The target was a VapC toxin family PIN domain ribonuclease from the Terrabacteria group.

Target sequence: MGGRGVVRRQFVDSSFYYALAKEEDPNHQIAAAAAAHKDVMFCTSRYVLAETMSLLTKRASKRTALKIANDVILSVETCLLDVTTTDFVDAWHLFAQYPDWDFDLIDAISFALMHREGIERALTFDYHFEQMGFTALPG

Starting antibody Fv (heavy chain H: and light chain L:, each numbered sequentially; target residues take no prefix): VH: EVQLVESGGGLVQPGGSLRLSCAASGFTVDIIVLHWVRQAPGKGLEWVARINVVFGQIRYADSVKGRFTISADTSKNTAYLQMNSLRAEDTAVYYCSRLLTEGGTLDEVWGQGTLVTVSS VL: DIQMTQSPSSLSASVGDRVTITCRASQDEDYNLAWYQQKPGKAPKLLIYSVTNLASGVPSRFSGSRSGTDFTLTISSLQPEDFATYYCQQKDGPRWTFGQGTKVEIK

Predicted structure:
Amino acid sequence: MGGRGVVRRQFVDSSFYYALAKEEDPNHQIAAAAAAHKDVMFCTSRYVLAETMSLLTKRASKRTALKIANDVILSVETCLLDVTTTDFVDAWHLFAQYPDWDFDLIDAISFALMHREGIERALTFDYHFEQMGFTALPG
Amino acid sequence: EVQLVESGGGLVQPGGSLRLSCAASGFTVDIIVLHWVRQAPGKGLEWVARINVVFGQIRYADSVKGRFTISADTSKNTAYLQMNSLRAEDTAVYYCSRLLTEGGTLDEVWGQGTLVTVSS
Amino acid sequence: DIQMTQSPSSLSASVGDRVTITCRASQDEDYNLAWYQQKPGKAPKLLIYSVTNLASGVPSRFSGSRSGTDFTLTISSLQPEDFATYYCQQKDGPRWTFGQGTKVEIK
């Protein structure tokens, strides 16, 4: 329909990939529906990949972790963004500047990366993304 | 106790200017995202502006773009709305609001509002 | 560009009734949507964020849901303190807009 000339980028967080990988997760069905959208370019980082792999290996299995990695995160359809040295420094400053906030360093790296890339939308179930002023989807 | 207090409202002639302030107290962390929302007498809510002080991102409603400027002074934990070229349709109670987290869930803190009346 | 079309504009209900309020969005599936309650002379209060999540301290009789482009706020059993005006708000990039509101009145 109208508006098809621009593909919107969405940054994908580890909480989304976790829900997508685990059928029993309360958010699984919502995540699966959002992942099927064809008019969106899904982007992420190697830090999100590493966090997702660690979480699924510990809480599910390495087989489950490899399946989501191979089928989704590392597919040619996924835009894997590089985290620059400047992004990491910016993330560290953000992480250190707000010691009483409970977002972690991976979150801070995602925030810095999204800001540099001009990506306003995140696929996430982590409220920190909305707290930091990004649009949290799939709402 | 976490509070937001708006100030700076009043009566102003069309074409005039006012500066609203939104002071935060009782917060353990700095302002990150704050927005202004207004409500004309007897009418619904209208979003006006938003600022993200970490990334410097600012957004305005089309009705105020070019006339209003949102800003913040993080050292004073205070946000501002500079309103220029005021019109009668800008008459409203102006609220500021900010995200708050409690026990891993989101909430919002709103001020009590400050009335701006634009008339001759 | 259509914002949020909220319906009904008002309704009358009795304590204990199930109440539903709907906001319809465009066919764009990028919407993040919140629900607010406002009582006369008071600032709005956040009820629901990110379509389905209860804000802090909000009673479980409130729930949010989505079906396609229709977003729904449900009050499962209306209480005396629930007589108020309710607003949806879409939060998507440059367009943070409220619906026109739904006034819930005592029958």

All structures and effects described here were computed, not measured.

## Step 1: H:R59Y + H:G104Y

The H:R59Y + H:G104Y variant was predicted to bind about as tightly as the starting design, which remained the incumbent. In CDR-H2, H:R59 had formed a salt bridge with E120, which the neutral tyrosine only grazed. In CDR-H3, H:Y104 brushed Y127 as lightly as the glycine had. The salt bridge therefore seemed dispensable.

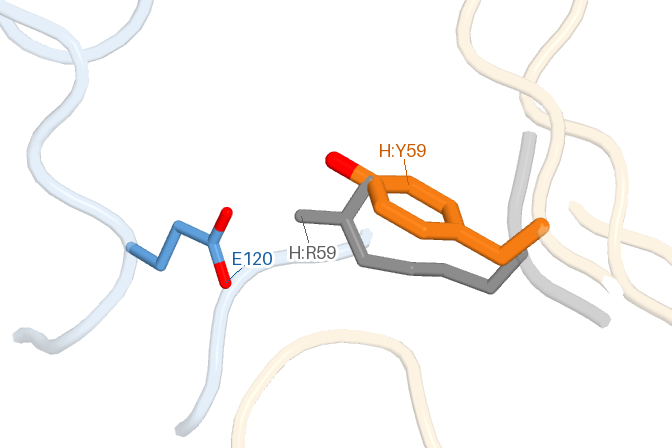
H:R59Y beside E120, with the old side chain gray, the new one orange and target residues blue. Dashes in these pictures mark polar contacts in a single prediction; only those that persist from model to model count as bonds in the text.

## Step 2: H:G104A + H:L106V

Relative to the incumbent, H:G104A + H:L106V made an equivalent binder in the model and was not kept. H:A104 lost the faint touch on Y127, and the shorter H:V106 held Y127 but no longer reached E130. Meanwhile, H:L99 and L:Y49 settled against Y127 and L:E29 paired with R8, perhaps offsetting those losses.

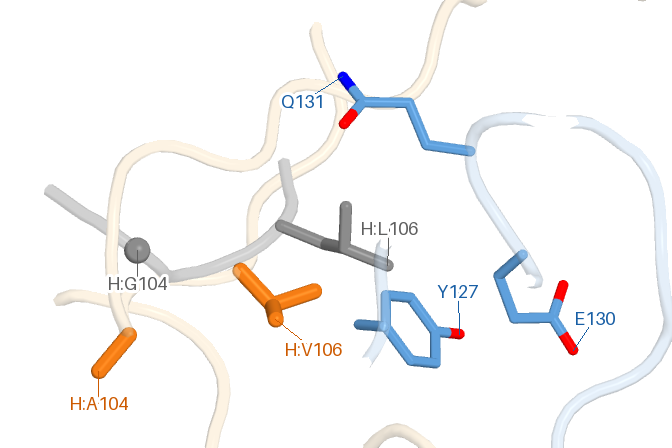
H:L106V and H:G104A with Y127, E130 and Q131.

## Step 3: H:N52Y + L:S50G

From what the model said, H:N52Y + L:S50G likely diminished binding greatly. H:N52 in CDR-H2 had hydrogen-bonded to the M132 backbone, while L:S50 in CDR-L2 had only skimmed E130, A136 and G139. The variant could not be placed reliably, so its contacts were unknown. A tyrosine may have been too large for the asparagine's position.

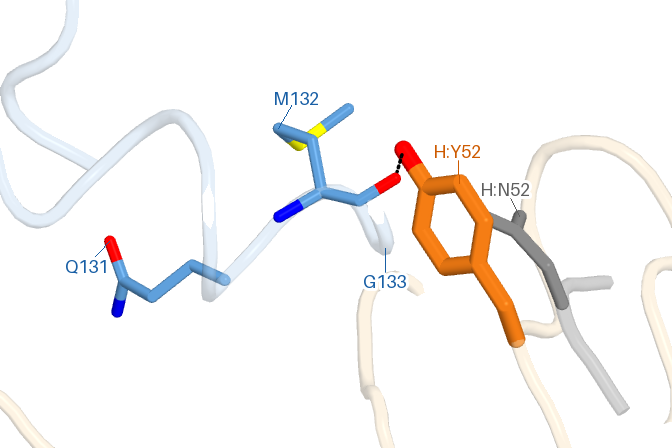
H:N52Y with Q131, M132 and G133.

## Step 4: H:D30P + H:G103R

H:D30P + H:G103R gave a predicted affinity gain and became the incumbent. In CDR-H1, proline packed against Y98 and W101, which the aspartate had hardly reached; its nonpolar ring plausibly suited these aromatics better than a charge.

In CDR-H3, H:G103 had made no lasting contact. Arginine hydrogen-bonded to the backbones of T124, L137 and P138, and its own backbone bonded to E130. H:T101 and H:L106 let go of Y127, and L:N32 lost its bond to the A136 backbone. Either change could have supplied the gain.

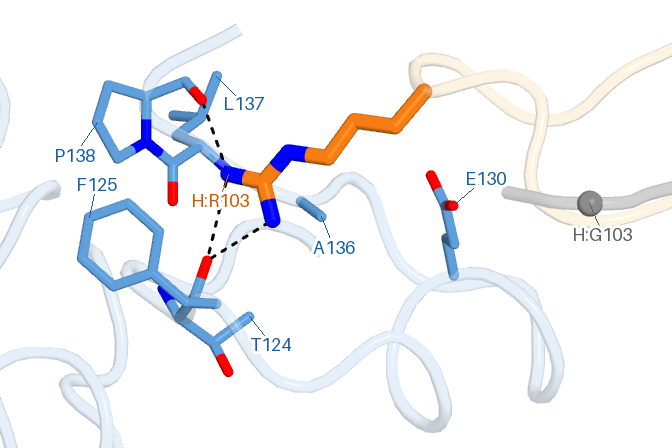
H:G103R with T124, F125, E130, A136, L137 and P138, the old binder superposed on the new pose.

## Step 5: H:P30V + H:F55E

Carrying H:P30V + H:F55E, the modelled complex appeared far less stable than the incumbent, and no trustworthy pose emerged. H:P30 had rested on Y98 and W101, and H:F55 in CDR-H2 had nestled among F111, H115, M132 and F134. Burying a carboxylate in that largely hydrophobic patch would be costly, making glutamate the likelier cause.

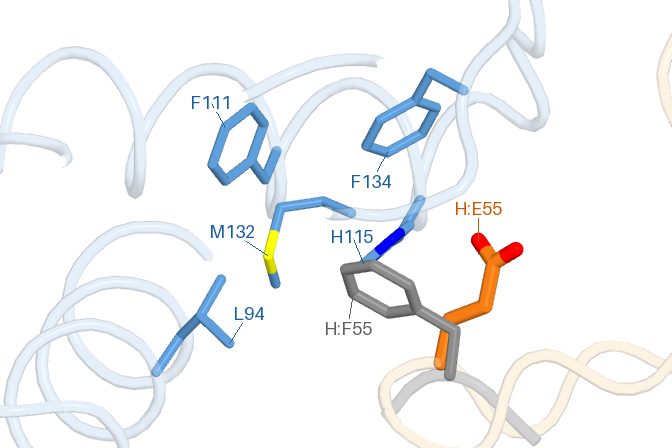
H:F55E with L94, F111, H115, M132 and F134.

## Step 6: H:V29N + H:R103L

The H:V29N + H:R103L variant was expected to bind about as tightly as the incumbent, which stayed. H:N29 kept the valine's packing on W101 and added a hydrogen bond to it. Leucine gave up all the bonds of H:R103, while L:N32 regained the A136 backbone. Either the gains compensated, or the arginine's bonds were worth less than they looked.

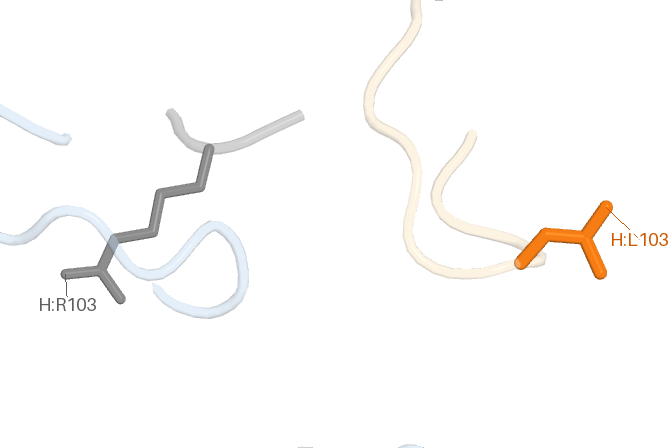
H:R103L, the old binder superposed on the new pose, with no target residue near enough to draw.

## Step 7: H:V33Y + H:R103K

Against the incumbent, H:V33Y + H:R103K made a much poorer predicted binder. H:Y33 in CDR-H1 pressed on G133, which valine had only approached, and H:P30 slipped off W101. Lysine kept the arginine's charge but none of its bonds. Since those bonds had also vanished in step 6 without a net penalty, suspicion fell on the bulky tyrosine.

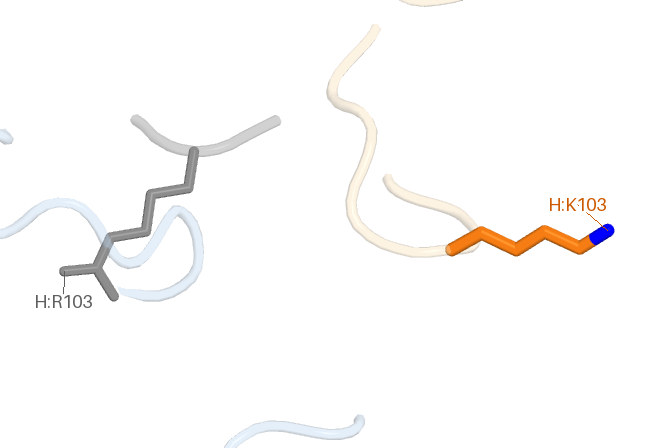
H:R103K, the old binder superposed on the new pose, with no target residue within drawing range.

## Step 8: H:V33F + H:F55Y

According to the model, H:V33F + H:F55Y likely diminished binding. H:Y55 retained F111, H115 and M132 but lost F134. H:F33 leaned on G133, and H:P30 again left W101, suggesting that a ring at heavy position 33 displaced CDR-H1. Added contacts from H:V54 to L94, H:T101 to Y127 and L:N32 to A136 apparently did not compensate.

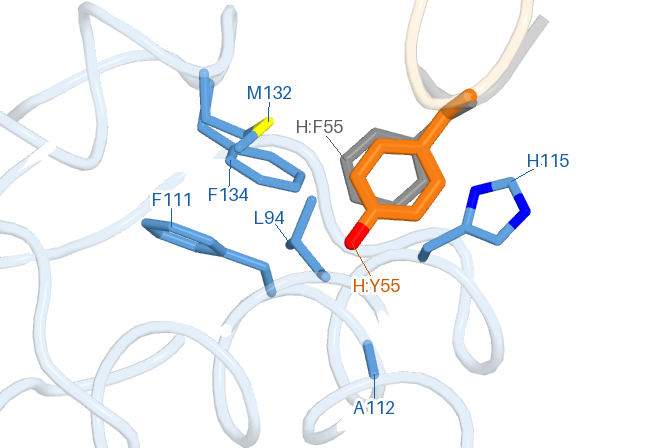
H:F55Y with L94, F111, A112, H115, M132 and F134.

## Step 9: H:T101A + L:D30Y

H:T101A + L:D30Y brought a gain in predicted affinity, and both changes entered the incumbent. In CDR-H3, H:T101 had packed against and hydrogen-bonded to E130; alanine lay against Y127 instead. In CDR-L1, L:D30 had by then no persistent contact, whereas tyrosine packed against H37 and bonded through its backbone to R121. H:P30 lost W101. The ring plausibly covered unused surface, though neither change was tested alone.

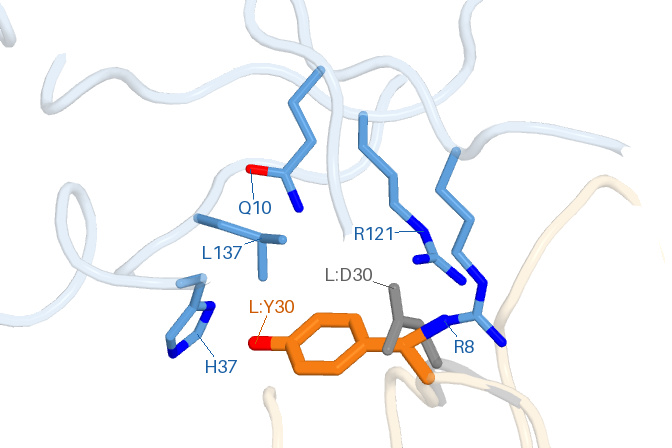
L:D30Y with R8, Q10, H37, R121 and L137, the old binder superposed on the new pose.

## Step 10: H:G104I + L:D92I

With H:G104I + L:D92I, the computed complex looked much less stable than the incumbent. In CDR-L3, the salt bridge from L:D92 to R121 gave way to a glancing touch. H:I104 lost the glycine's slight contact with Y127, H:L99 left E130, and L:Y30 came off H37. Isoleucine branches close to the backbone and may have fitted either loop badly.

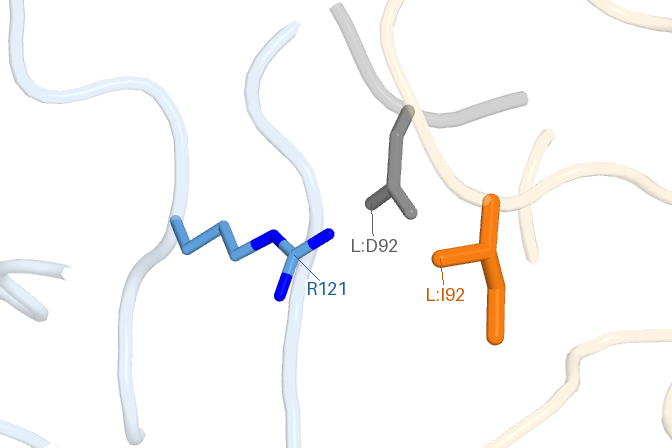
L:D92I beside R121.

## Step 11: H:P30T + H:R103Y

The H:P30T + H:R103Y variant was predicted to bind far less tightly than the incumbent. Threonine packed on Y98 as proline had. H:R103 no longer held the target in the incumbent, and neither did its replacement. H:L99 lost E130, but H:G104 bonded to Y127, L:N32 to A136, and L:K91 formed a salt bridge with E130. These contacts did not explain the drop.

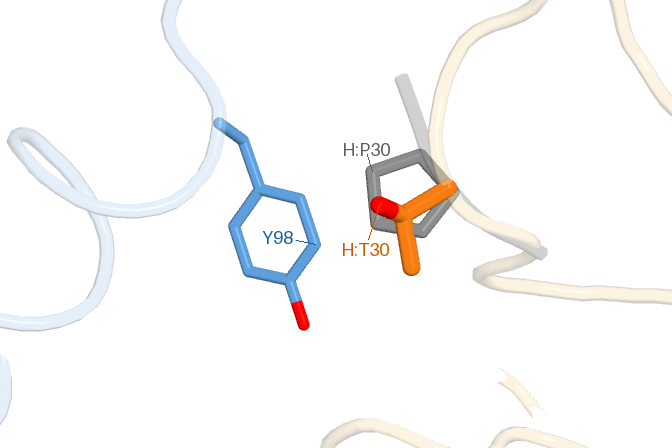
H:P30T beside Y98, the old binder superposed on the new pose.

## Step 12: H:V53L + L:G93D

Compared with the incumbent, H:V53L + L:G93D made a poorer binder in the model. Heavy position 53 in CDR-H2 had no stable contact with either side chain, but H:F55 lost M132. In CDR-L3, where glycine had grazed E120, L:D93 sat against it. Repulsion between the carboxylates, a disturbed CDR-H2, or both could have been responsible.

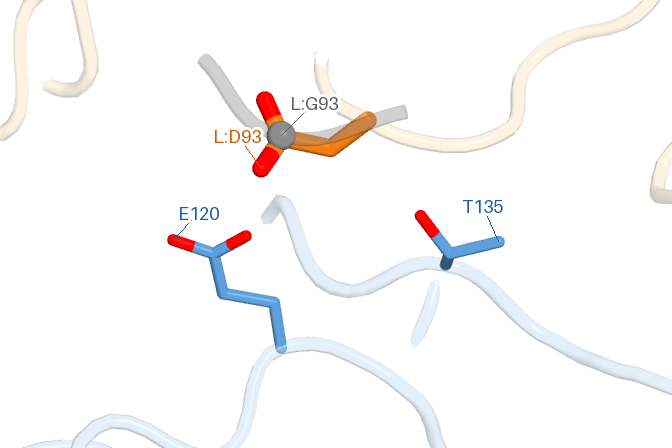
L:G93D with E120 and T135.

## Step 13: H:I32Y + L:N32H

The model indicated that H:I32Y + L:N32H likely weakened binding severely, and it found no dependable arrangement of the complex. H:I32 in CDR-H1 had fitted against Y98, W101 and M132, while L:N32 in CDR-L1 had lain on T135. Both replacements were larger rings, and either might have overcrowded its site.

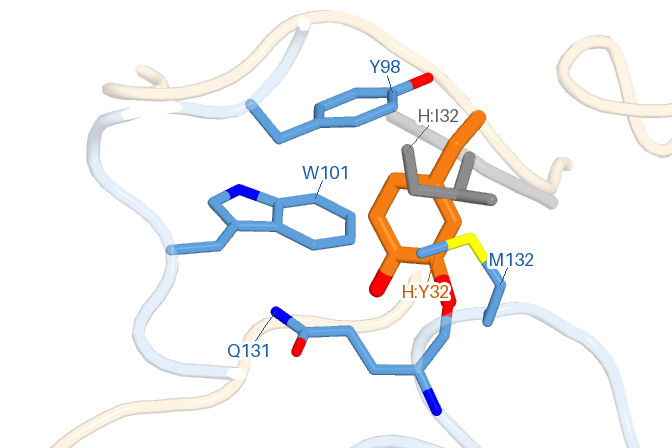
H:I32Y with Y98, W101, Q131 and M132.

## Step 14: L:D92L + L:G93D

L:D92L + L:G93D yielded a large predicted affinity gain and became the incumbent. L:L92 traded the salt bridge for packing against R121, whose long side chain offers nonpolar surface. L:D93 made no regular contact, avoiding the approach to E120 seen in step 12. H:L99 gained Q131, L:E29 gained H37 and L:Y30 hydrogen-bonded to Q10, while H:L106 lost E130.

Isoleucine had hardly reached R121 in step 10, so shape may have mattered more than hydrophobicity. The partner changes differed, however, and the credit belonged to the pair.

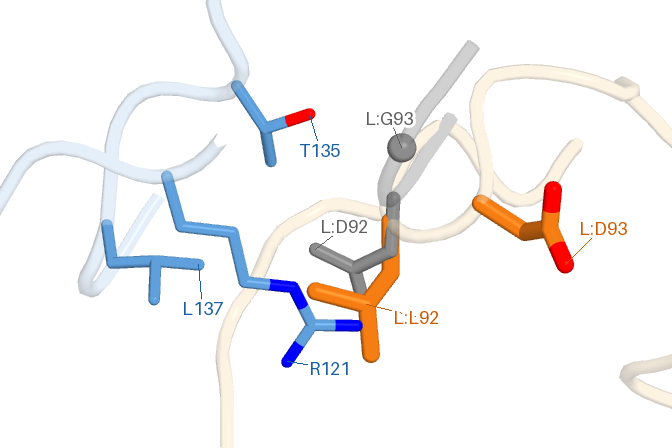
L:D92L and L:G93D with R121, T135 and L137, the old binder superposed on the new pose.

## Step 15: H:I32A + H:F55V

Bearing H:I32A + H:F55V, the predicted complex appeared far less stable than the incumbent. H:A32 kept W101 but lost Y98 and M132. Of the phenylalanine's partners, H:V55 kept only H115, adding a backbone hydrogen bond to it. H:V54 picked up L94, while H:T28 left D100 and L:E29 left H37. Shrinking both side chains probably left the hydrophobic patch underfilled.

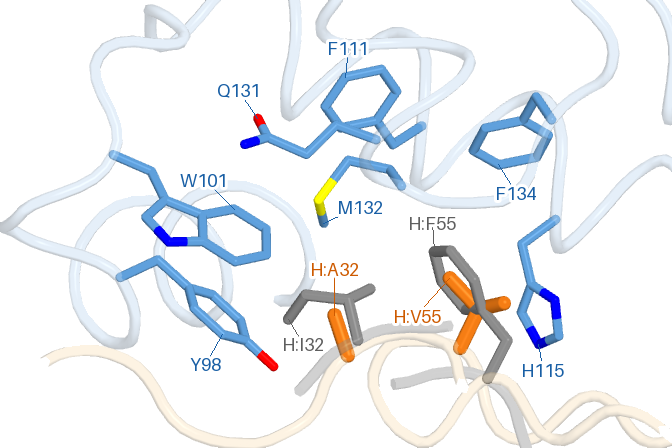
H:F55V and H:I32A with Y98, W101, F111, H115, Q131, M132 and F134.

## Step 16: H:N52F + L:P94V

The H:N52F + L:P94V variant was expected to bind much less tightly than the incumbent. H:F52 exchanged the hydrogen bond to the M132 backbone for packing on M132 and F134, the very residues H:F55 now lost. H:T28 also left D100. In CDR-L3, L:V94 skimmed E120, as proline had, and also T135; L:D93 gained a salt bridge with R121 and a backbone bond to T135. The new ring seemed to compete with H:F55, consistent with step 3.

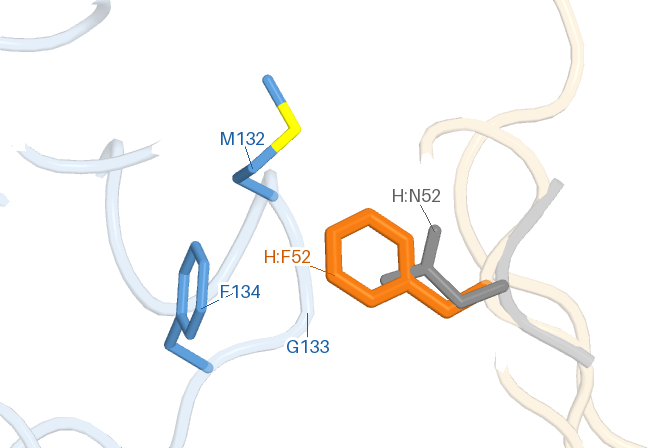
H:N52F with M132, G133 and F134.

## What the predictions favored

The best design came from step 14 and carried H:D30P + H:T101A + H:G103R + L:D30Y + L:D92L + L:G93D. It was predicted to bind far better than the start, with a confidently modelled interface.

Final sequence: VH: EVQLVESGGGLVQPGGSLRLSCAASGFTVPIIVLHWVRQAPGKGLEWVARINVVFGQIRYADSVKGRFTISADTSKNTAYLQMNSLRAEDTAVYYCSRLLAERGTLDEVWGQGTLVTVSS VL: DIQMTQSPSSLSASVGDRVTITCRASQDEYYNLAWYQQKPGKAPKLLIYSVTNLASGVPSRFSGSRSGTDFTLTISSLQPEDFATYYCQQKLDPRWTFGQGTKVEIK

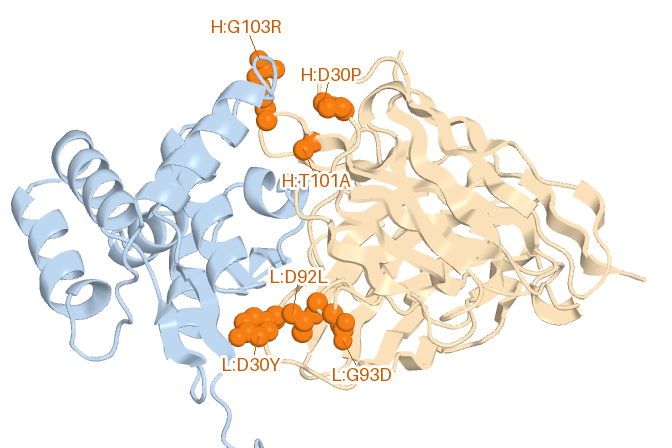
The final complex, with the target pale blue, the binder pale orange and side chains differing from the start as orange spheres.

The predictions favored closely fitted nonpolar side chains on the target's hydrophobic surface: H:F55 against F111, H115, M132 and F134, H:I32 against Y98, W101 and M132, and H:P30 and H:V54 on Y98. Beside them, the small polar H:N52 bonded to the M132 backbone, and H:R50 to that of G133. In CDR-H3, H:L99 and the compact H:A101 covered Y127, E130 and Q131.

On the light chain, the favored design placed aromatic L:Y30 against H37, L137 and P138 with hydrogen bonds to Q10 and H37, L:Y31 against I30, P138 and G139, and leucine along R121. Salt bridges from heavy position 59 and light position 92 appeared replaceable, and H:R103 ended without a steady contact.

Although every change was tested in a pair, the predictions argued against rings at heavy positions 32, 33 and 52, against shrinking H:I32 and H:F55 together, against charge or an added hydroxyl at heavy position 55, and against pressing an acidic side chain onto E120.